# Changing a minibinder against 3-hydroxyanthranilate 3,4-dioxygenase

The surface this binder covers spans a short helix, a proline-rich loop, several largely nonpolar strand positions and an aromatic patch beside a charged loop near the C-terminus. It belongs to 3-hydroxyanthranilate 3,4-dioxygenase from Xanthomonas euvesicatoria pv. vesicatoria. All structures and binding outcomes here are computed, not measured.

Target sequence: MLIPPINLHAWIEEHRHLLKPPVGNKCIQQDGFIIMVVGGPNARTDYHYDEGPEWFFQLEGEMVLKVQDEGVARDIPIRAGEVFLLPPKVPHSPQRAAGSIGLVIERERLPNEQDGLQWYCPQCNHKLYEAMFPLKNIETDFPPVFDRFYRSLALRTCSQCGHLHPAPERYATVED

The 69-residue starting binder, our first baseline: MDFLELTPKQLKEVFEGIFSNYSGDPEIVKLAEKTWNIYENGEPDSVFKEYSDKLLDLIAKHFPNYNKR

Predicted starting complex, target first:
Amino acid sequence: MLIPPINLHAWIEEHRHLLKPPVGNKCIQQDGFIIMVVGGPNARTDYHYDEGPEWFFQLEGEMVLKVQDEGVARDIPIRAGEVFLLPPKVPHSPQRAAGSIGLVIERERLPNEQDGLQWYCPQCNHKLYEAMFPLKNIETDFPPVFDRFYRSLALRTCSQCGHLHPAPERYATVED
Amino acid sequence: MDFLELTPKQLKEVFEGIFSNYSGDPEIVKLAEKTWNIYENGEPDSVFKEYSDKLLDLIAKHFPNYNKR
């Protein structure tokens, strides 16, 4: 059965209250693709890895997509009106400005694919930690990985330059 | 965000989003449930605002929303 066309501008106006904290985003369509409308602000230090490409289109305001391009940190600004295709298997970390609205398209995962979370030293860009897993639900699959990294002084301490990766306040109790 | 500026339908959608996004965080879920019950039971706006402000503060202390892309 065919789903009727959606007027994207009207949909955004109807859901604008969701496209910012505390919610931040909403899936508009999902069947073979995952099509998300994503607002800001949001800033992250973790990098996400997946085996499919991701397509970005900024509708309002600006974002910066931080990537690890074969071990080299790069910042990719994506401004309103711009599109960007992120190739498969490129670690990335979106930084979204307040008031921004973007469209993100991902492919649904194949059964043998894995997602990953990675952290890099903010001083020298050495990889600190990586966890790979089949992604079933971000809301439940990501938090244990965040707990593992942020609660560990050993993992957060760069073996190359000694810099301590910061941790959010909620992880004030450390475990090693 | 001031939750009292939202329509009831919009507010319900926000709370549904909070429950979905933070389903892995029992502290947030518990406070969100309490806050929503305060709203649904028709308690005074001042009580709802007190709890919704606490909820927003708790969420803001999270390191970035885990489910954002």
């Amino acid at each position: 059965m065919l789903i009727p066309p959606i007027n994207l501008h009207a949909w955004i106006e109807e859901h604008r209250h969701l496209l910012k904290p505390p919610v931040g985003n909403k899936c508009i369509q999902q069947d073979g693709f995952i099509i998300m409308v994503v607002g800001g602000p949001n800033a992250r230090t973790d990098y996400h890895y997946d085996e499919g490409p991701e397509w970005f289109f900024q509708l309002e305001g600006e974002m910066v997509l931080k990537v690890q391009d074969e071990g080299v940190a790069r910042d990719i600004p994506i401004r309103a009106g711009e599109v960007f295709l992120l190739p498969p298997k490129v670690p990335h970390s979106p930084q979204r400005a307040a008031g921004s609205i973007g469209l993100v398209i991902e492919r649904e995962r194949l059964p043998n694919e894995q997602d990953g979370l990675q952290w890099y030293c903010p001083q020298c860009n050495h990889k600190l930690y990586e966890a790979m897993f089949p992604l079933k639900n971000i809301e439940t699959d990501f938090p244990p990985v965040f707990d593992r990294f942020y609660r560990s002084l050993a993992l957060r301490t760069c073996s190359q330059c000694g810099h301590l990766h910061p941790a959010p306040e909620r992880y004030a109790t450390v475990e090693d | 965000m001031d939750f009292l500026e939202l329509t009831p339908k919009q507010l319900k959608e926000v709370f549904e989003g909070i429950f979905s996004n933070y389903s892995g965080d029992p502290e947030i879920v518990k406070l969100a449930e309490k806050t929503w019950n305060i709203y649904e039971n028709g308690e005074p706006d001042s009580v709802f605002k007190e709890y919704s402000d606490k909820l927003l503060d708790l969420i803001a202390k999270h390191f970035p929303n885990y489910n954002k892309r």

## Trial 1

Problem. Binder E13 hydrogen-bonds to target H17 and touches L18, while binder I18 rests on target P22. Would E13V/I18Y make a poorer binder?

Solution. Yes, a far poorer one is predicted. No reliable pose emerges, so the new contacts are unknown. Losing the hydrogen bond or crowding the proline could be responsible.

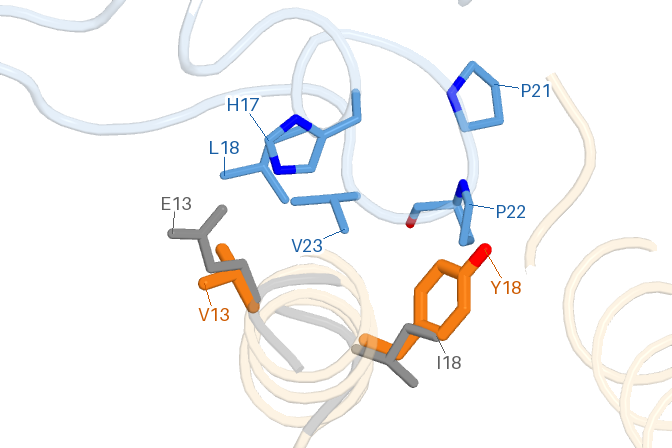
E13V/I18Y overlaid on the earlier pose, with old side chains gray, new ones orange and target residues, including H17, L18 and P22, blue. Each close-up shows one of several predicted models, with close polar atoms joined by dashes; the text follows the consensus of the predictions, so the two can differ.

## Trial 2

Problem. Binder N21 hydrogen-bonds to the backbone of target V23. Binder R69 touches target M36 and V104 and forms a salt bridge with E106. Does N21Q/R69Y affect binding at all?

Solution. Yes, it strengthens predicted binding and becomes the baseline. Q21 reaches the backbone of both target P22 and V23. Y69 gives up the salt bridge but adds target V38. A longer amide and a ring on nonpolar strands may both help, though neither is tested alone.

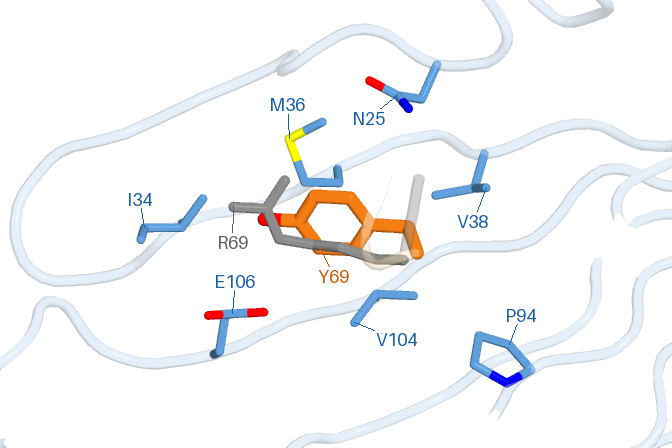
R69Y beside target M36, V38, V104 and E106.

## Trial 3

Problem. Binder V14 grazes target H17, L18, P22 and V23, and binder Y66 meets target E139 and P143. What is the net effect of V14Y/Y66R?

Solution. A large loss in predicted binding. Y14 packs more closely and bonds to the target P21 backbone, but binder M1, F3 and F63 lose target P22. R66 sits near target R170. Crowding and charge repulsion may outweigh the added contacts.

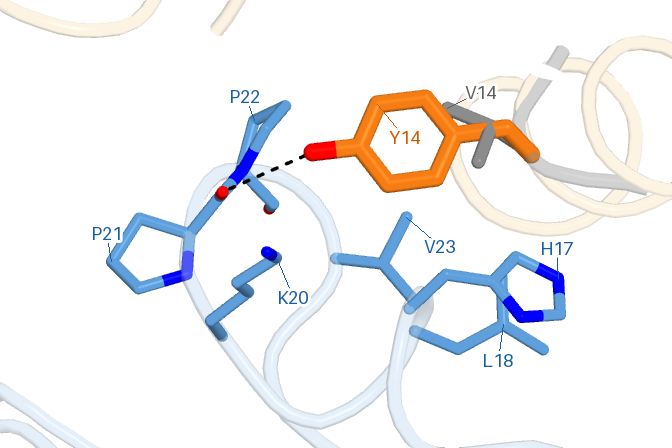
V14Y among target H17, L18, P21 and P22.

## Trial 4

Problem. Binder L6 skims target H17, P64 makes a backbone hydrogen bond to target R44, and Y66 contacts target E139 and P143. Suppose L6Y/P64Y/Y66V were present. Would binding suffer?

Solution. Yes, it is predicted to weaken. Y6 rests on target H17 and V66 on target I138 and E139, while Y64 trades target R44 for P143 and F146. Replacing the rigid proline may disturb the backbone's fit.

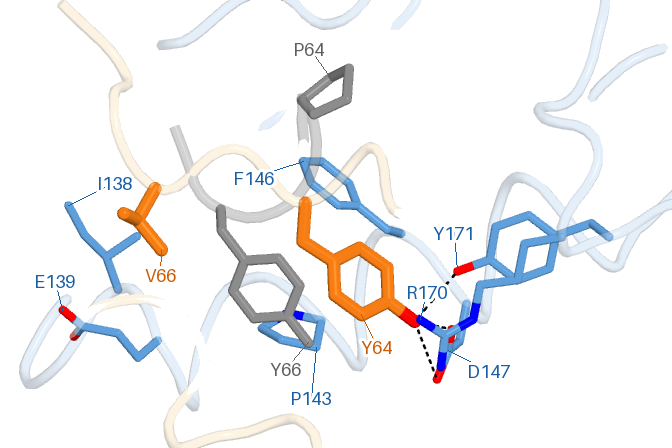
P64Y/Y66V near target I138, E139, P143 and F146, with the old binder overlaid on the new pose.

## Trial 5

Problem. Binder Q21 and Y22 both hydrogen-bond to the target backbone at P22, and Q21 also at V23. Does Q21S/Y22L do anything to binding?

Solution. Yes, it weakens modelled binding. S21 only brushes target E139, and L22 target P22. Serine is probably too short to keep the bonds, and leucine has no side-chain donor.

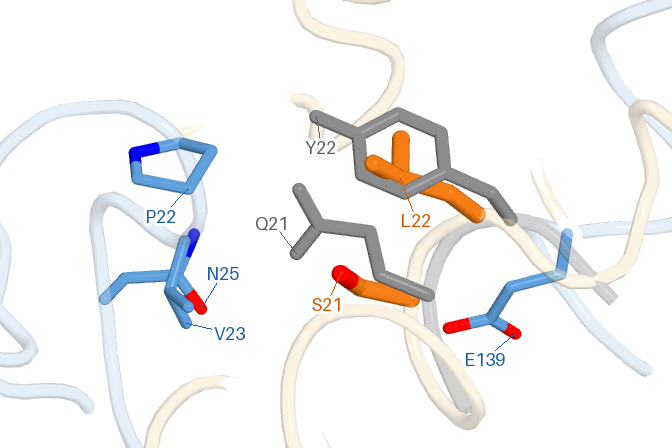
Q21S/Y22L near target P22, V23 and E139.

## Trial 6

Problem. Binder L56 lies against target P22, while N65 touches target F146 and hydrogen-bonds to Y171. What is the net effect of L56Y/N65Q?

Solution. Essentially none is predicted, and the baseline stays. Y56 covers target P21 and P22, while Q65 keeps target F146 but loses the Y171 bond. Either both changes are tolerated or their effects cancel.

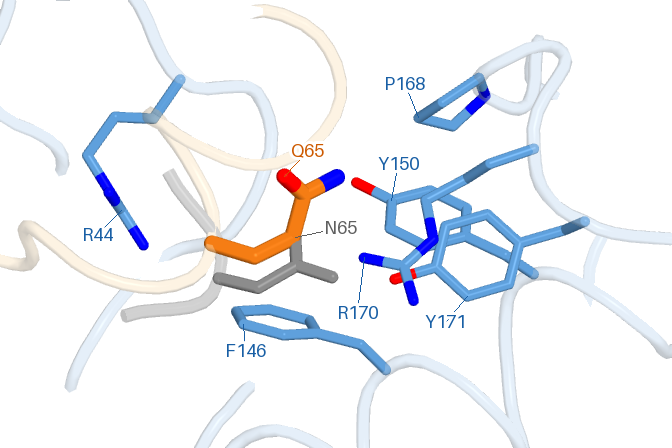
N65Q near target R44, F146 and Y171.

## Trial 7

Problem. Binder Q10 contacts target H17, and N65 engages target F146 and Y171. Would Q10E/N65E give a poorer binder?

Solution. Yes, according to the prediction. E10 keeps its contact, but the pose shifts and E65 only skims target N42, A43 and R44. Binder P64 loses its bond to target R44. A charge may fit poorly beside the aromatic patch.

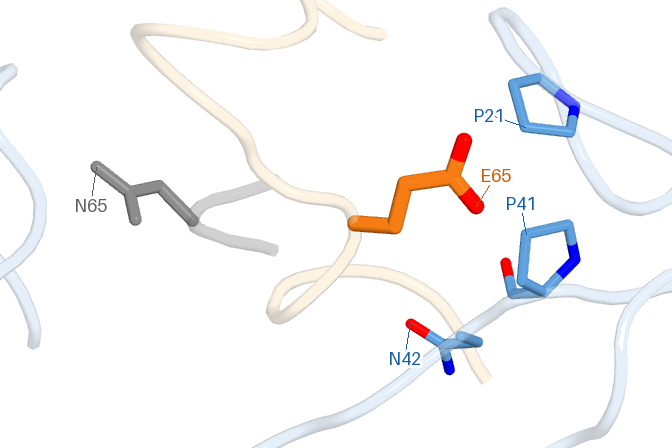
N65E with target P21, P41 and N42, the old binder overlaid on the new pose.

## Trial 8

Problem. Binder Y22 bonds to the target P22 backbone. Binder K68 touches target H48, I138 and F142 and pairs with E106, close to the like-charged R109. Does Y22F/K68N alter binding?

Solution. Yes, predicted binding falls. F22 lacks the hydroxyl for the backbone bond. N68 keeps target I138 and F142 and gains a backbone bond to R44, but loses the salt bridge. Either loss could matter, and trial 5 also points toward the hydroxyl.

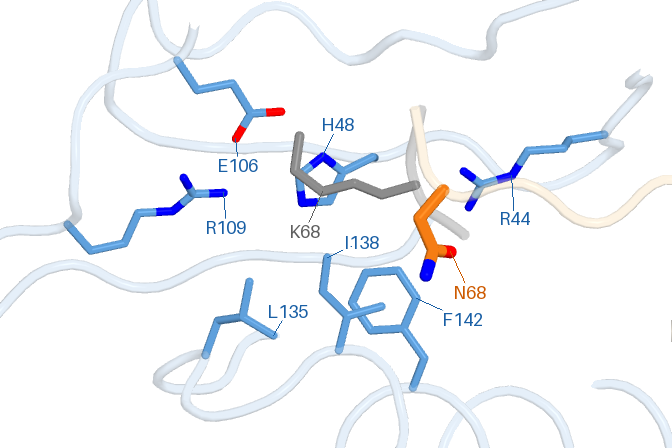
K68N among target R44, H48, E106, I138 and F142.

## Trial 9

Problem. Binder E33 has no stable target contact. K61 and H62 both lean on target R170, and K61 also bonds to it through the backbone. What is the net effect of E33Q/K61D/H62L?

Solution. A gain in predicted binding, making this the baseline. D61 contacts target P168 and E169 and hydrogen-bonds to the backbone of E169 and R170. L62 lies against target R170 and Y171, while Q33 remains unengaged. The gain plausibly comes from a closer fit to this loop, with aspartate accepting bonds from backbone amides.

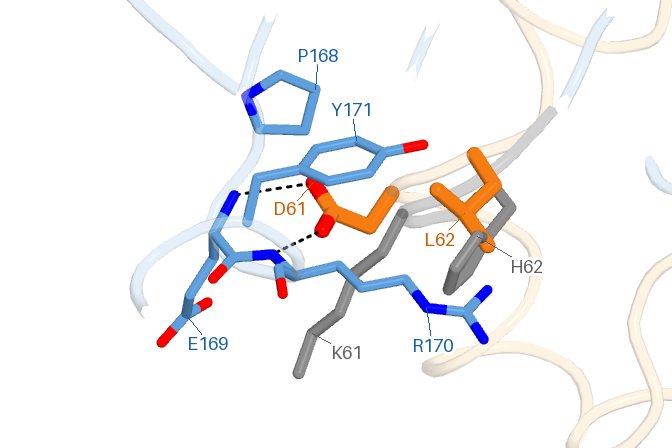
K61D/H62L beside target P168, E169, R170 and Y171.

## Trial 10

Problem. Binder D25 forms a salt bridge with target R170, which E27 grazes. Binder N67 hydrogen-bonds to target N25, N42 and R44. Would D25E/E27M/N67Q weaken binding?

Solution. Yes, the predicted loss is large. E25 keeps the bridge, M27 makes no lasting contact, and Q67 adds target G24 and G39. However, binder D61 loses target P168 and E169, suggesting that longer side chains disturb the fit elsewhere.

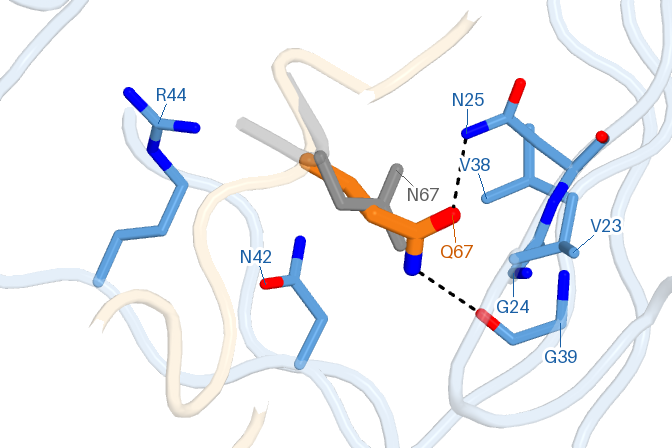
N67Q among target G24, N25, G39, N42 and R44.

## Trial 11

Problem. Binder D61 bonds to the backbone of target E169 and R170, and N65 rests on target F146. Does D61E/N65D matter for binding?

Solution. Yes, it weakens computed binding. E61 loses those bonds and approaches the negative target E169, while D65 moves to target A43. An extra methylene may put the carboxylate out of register, although the new charge at 65 is also suspect.

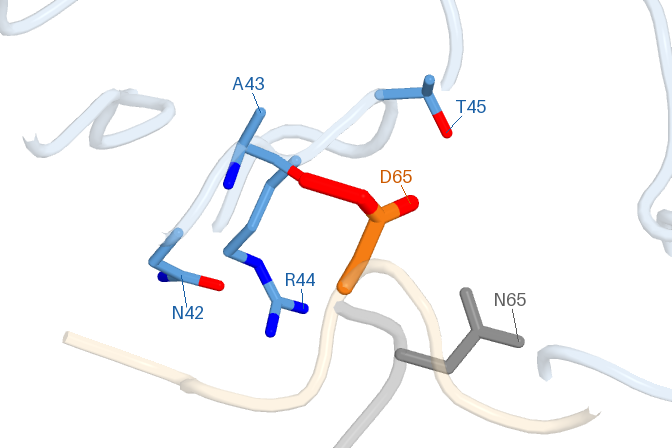
N65D near target N42, A43 and R44, with the old binder overlaid on the new pose.

## Trial 12

Problem. Binder Q33 has no steady partner, D61 holds target P168 through R170, and N65 touches target F146. What is the net result of Q33E/D61K/N65E?

Solution. A large predicted loss. E33 stays unengaged and K61 merely touches target E169. E65 forms a salt bridge with target R170 while binder D25 loses its own. Swapping bridges apparently cannot repay the lost backbone bonds.

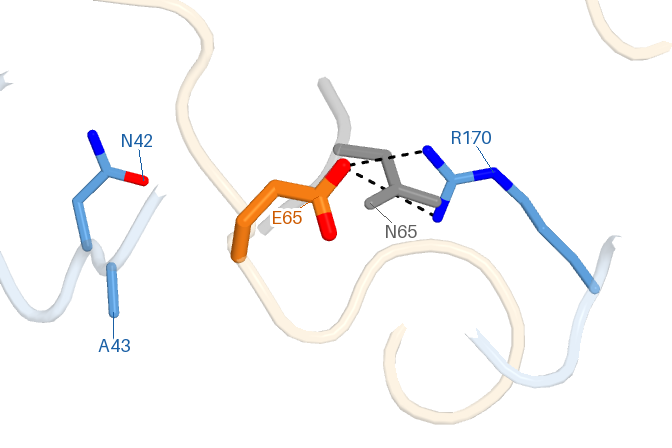
N65E with target N42, A43 and R170, the old binder overlaid on the new pose.

## Trial 13

Problem. Binder E13 bonds to target H17 and touches L18, while the P64 backbone bonds to target R44. Suppose E13F/P64M were present. Would the binder be poorer?

Solution. Yes, far poorer in the prediction. F13 hardly reaches either partner. M64 keeps its bond, but binder D61 loses target E169. As in trials 1 and 4, losing the glutamate's hydrogen bond or the proline's rigidity may be costly.

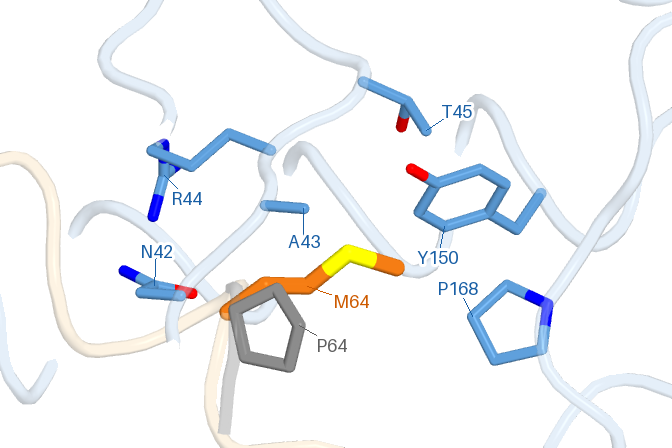
P64M near target A43, R44, Y150 and P168.

## Trial 14

Problem. Binder L6 brushes target H17, and L56 sits on target P22. Does L6N/L56S have any effect?

Solution. Yes, it greatly weakens predicted binding, leaving no trustworthy pose to inspect. Replacing leucines with small polar residues may strip nonpolar cover from the proline or destabilize the binder's fold.

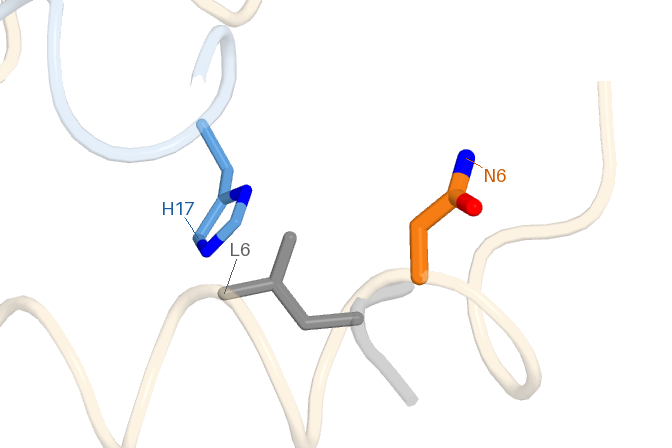
L6N near target H17, with the variant overlaid on the earlier pose.

## Trial 15

Problem. Binder I59 touches target P22, F63 spans target P21 through G24 and N42, and Y69 covers target M36, V38, V104 and E106. What is the net effect of I59L/F63I/Y69F?

Solution. A loss in modelled binding. L59 keeps its contact, I63 retains only target P21 and P22, and F69 loses target E106. The broad ring at 63, the hydroxyl at 69, or both probably contribute.

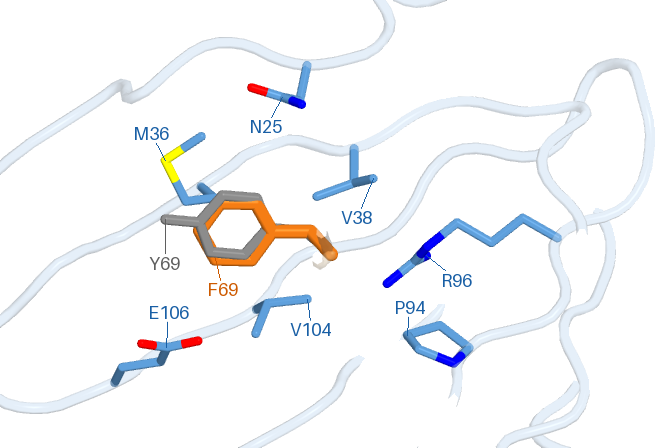
Y69F beside target M36, V38, V104 and E106.

## Trial 16

Problem. Binder S23 lightly touches target E139 and T140, while D61 bonds to the backbone of target E169 and R170. Would S23D/D61A bind less well?

Solution. Yes, weaker binding is expected. D23 remains peripheral, A61 only rests on target R170, and binder F63 loses target P21 through V23. The missing bonds are a likely cause, though a new charge near target E139 could contribute.

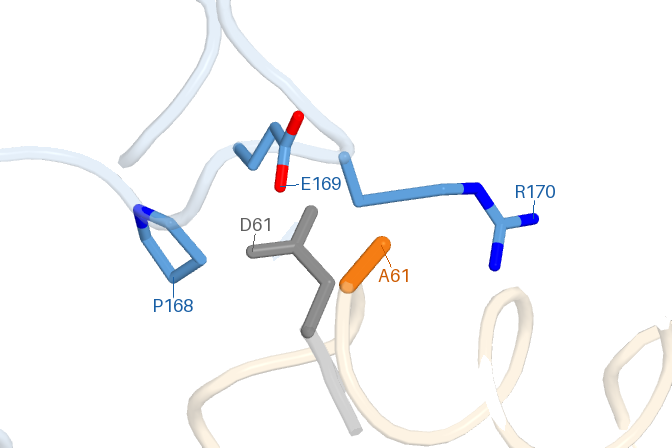
D61A beside target P168, E169 and R170.

## Trial 17

Problem. Binder D61 grips target P168 through R170, and N67 bonds to target N25, N42 and R44. Does D61E/N67E influence binding?

Solution. Yes, predicted binding weakens. E61 scarcely reaches target R170, and E67 keeps target N25 and R44 but loses N42. Together with trial 11, this suggests that position 61 needs aspartate's geometry and that charge alone is insufficient.

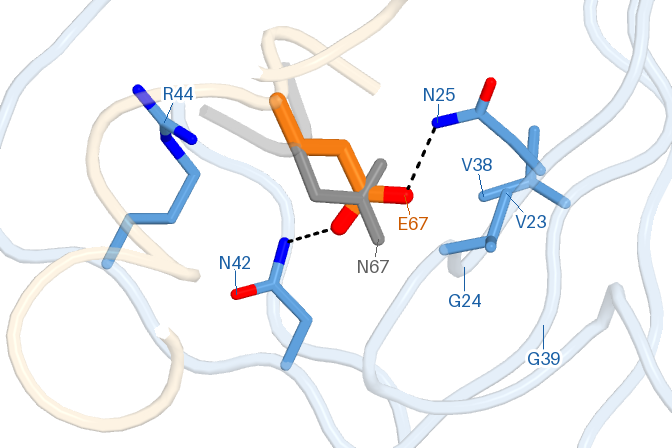
N67E among target N25, N42 and R44.

## Trial 18

Problem. Binder L56 contacts target P22, and K68 now lies along target R44, I138, F142 and F146. What is the net effect of L56M/K68R?

Solution. Predicted binding is about the same, so the baseline stays. M56 still covers the proline. R68 loses target F146 but keeps its other partners and adds a backbone bond to R44. Similar side chains seem able to do similar work here.

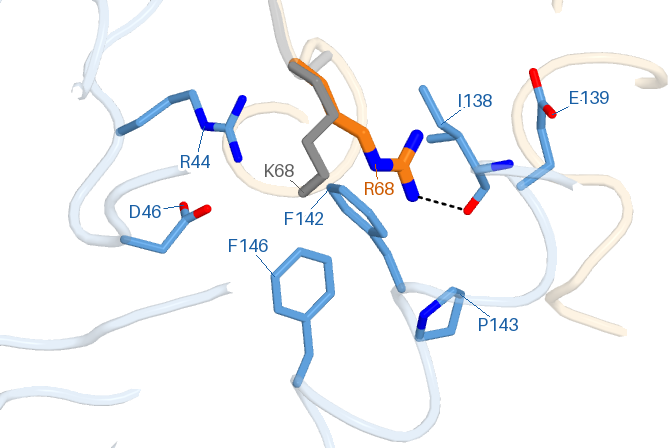
K68R among target R44, I138, F142 and F146.

## What the predictions favor

The best design comes from trial 9. It carries N21Q/E33Q/K61D/H62L/R69Y and is predicted to bind far better than the start.

Final sequence: MDFLELTPKQLKEVFEGIFSQYSGDPEIVKLAQKTWNIYENGEPDSVFKEYSDKLLDLIADLFPNYNKY

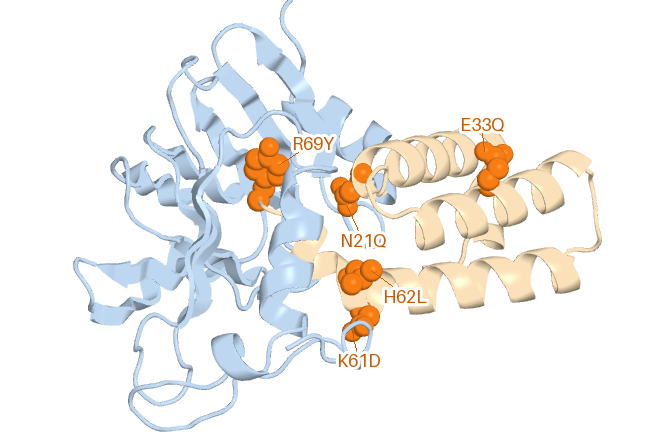
The final complex, with the target pale blue, the binder pale orange and side chains that differ from the start as orange spheres.

Because every trial combines changes, preferences at single positions are inferences. Around target P22, the predictions favor nonpolar cover from binder I18, L56, I59 and the F63 ring, with binder Q21 and Y22 hydrogen-bonding to the loop's backbone. Position 56 appears to accept tyrosine or methionine too. Nearby, they favor binder E13 as a polar partner for target H17.

At target P168 through Y171, they favor a short carboxylate at binder 61, leucine at 62 and a salt bridge from binder D25. Toward the binder's C-terminus, they favor proline at 64, neutral amides at 65 and 67 (asparagine at 67), a long basic residue at 68 and tyrosine at 69 against the nonpolar strands.

They disfavor variants with acids at binder 65, bulky rings at 13, 14 or 18, arginine at 66, or a small polar residue at 56. Added local contacts tend not to improve predicted binding when the hold on either target loop slips.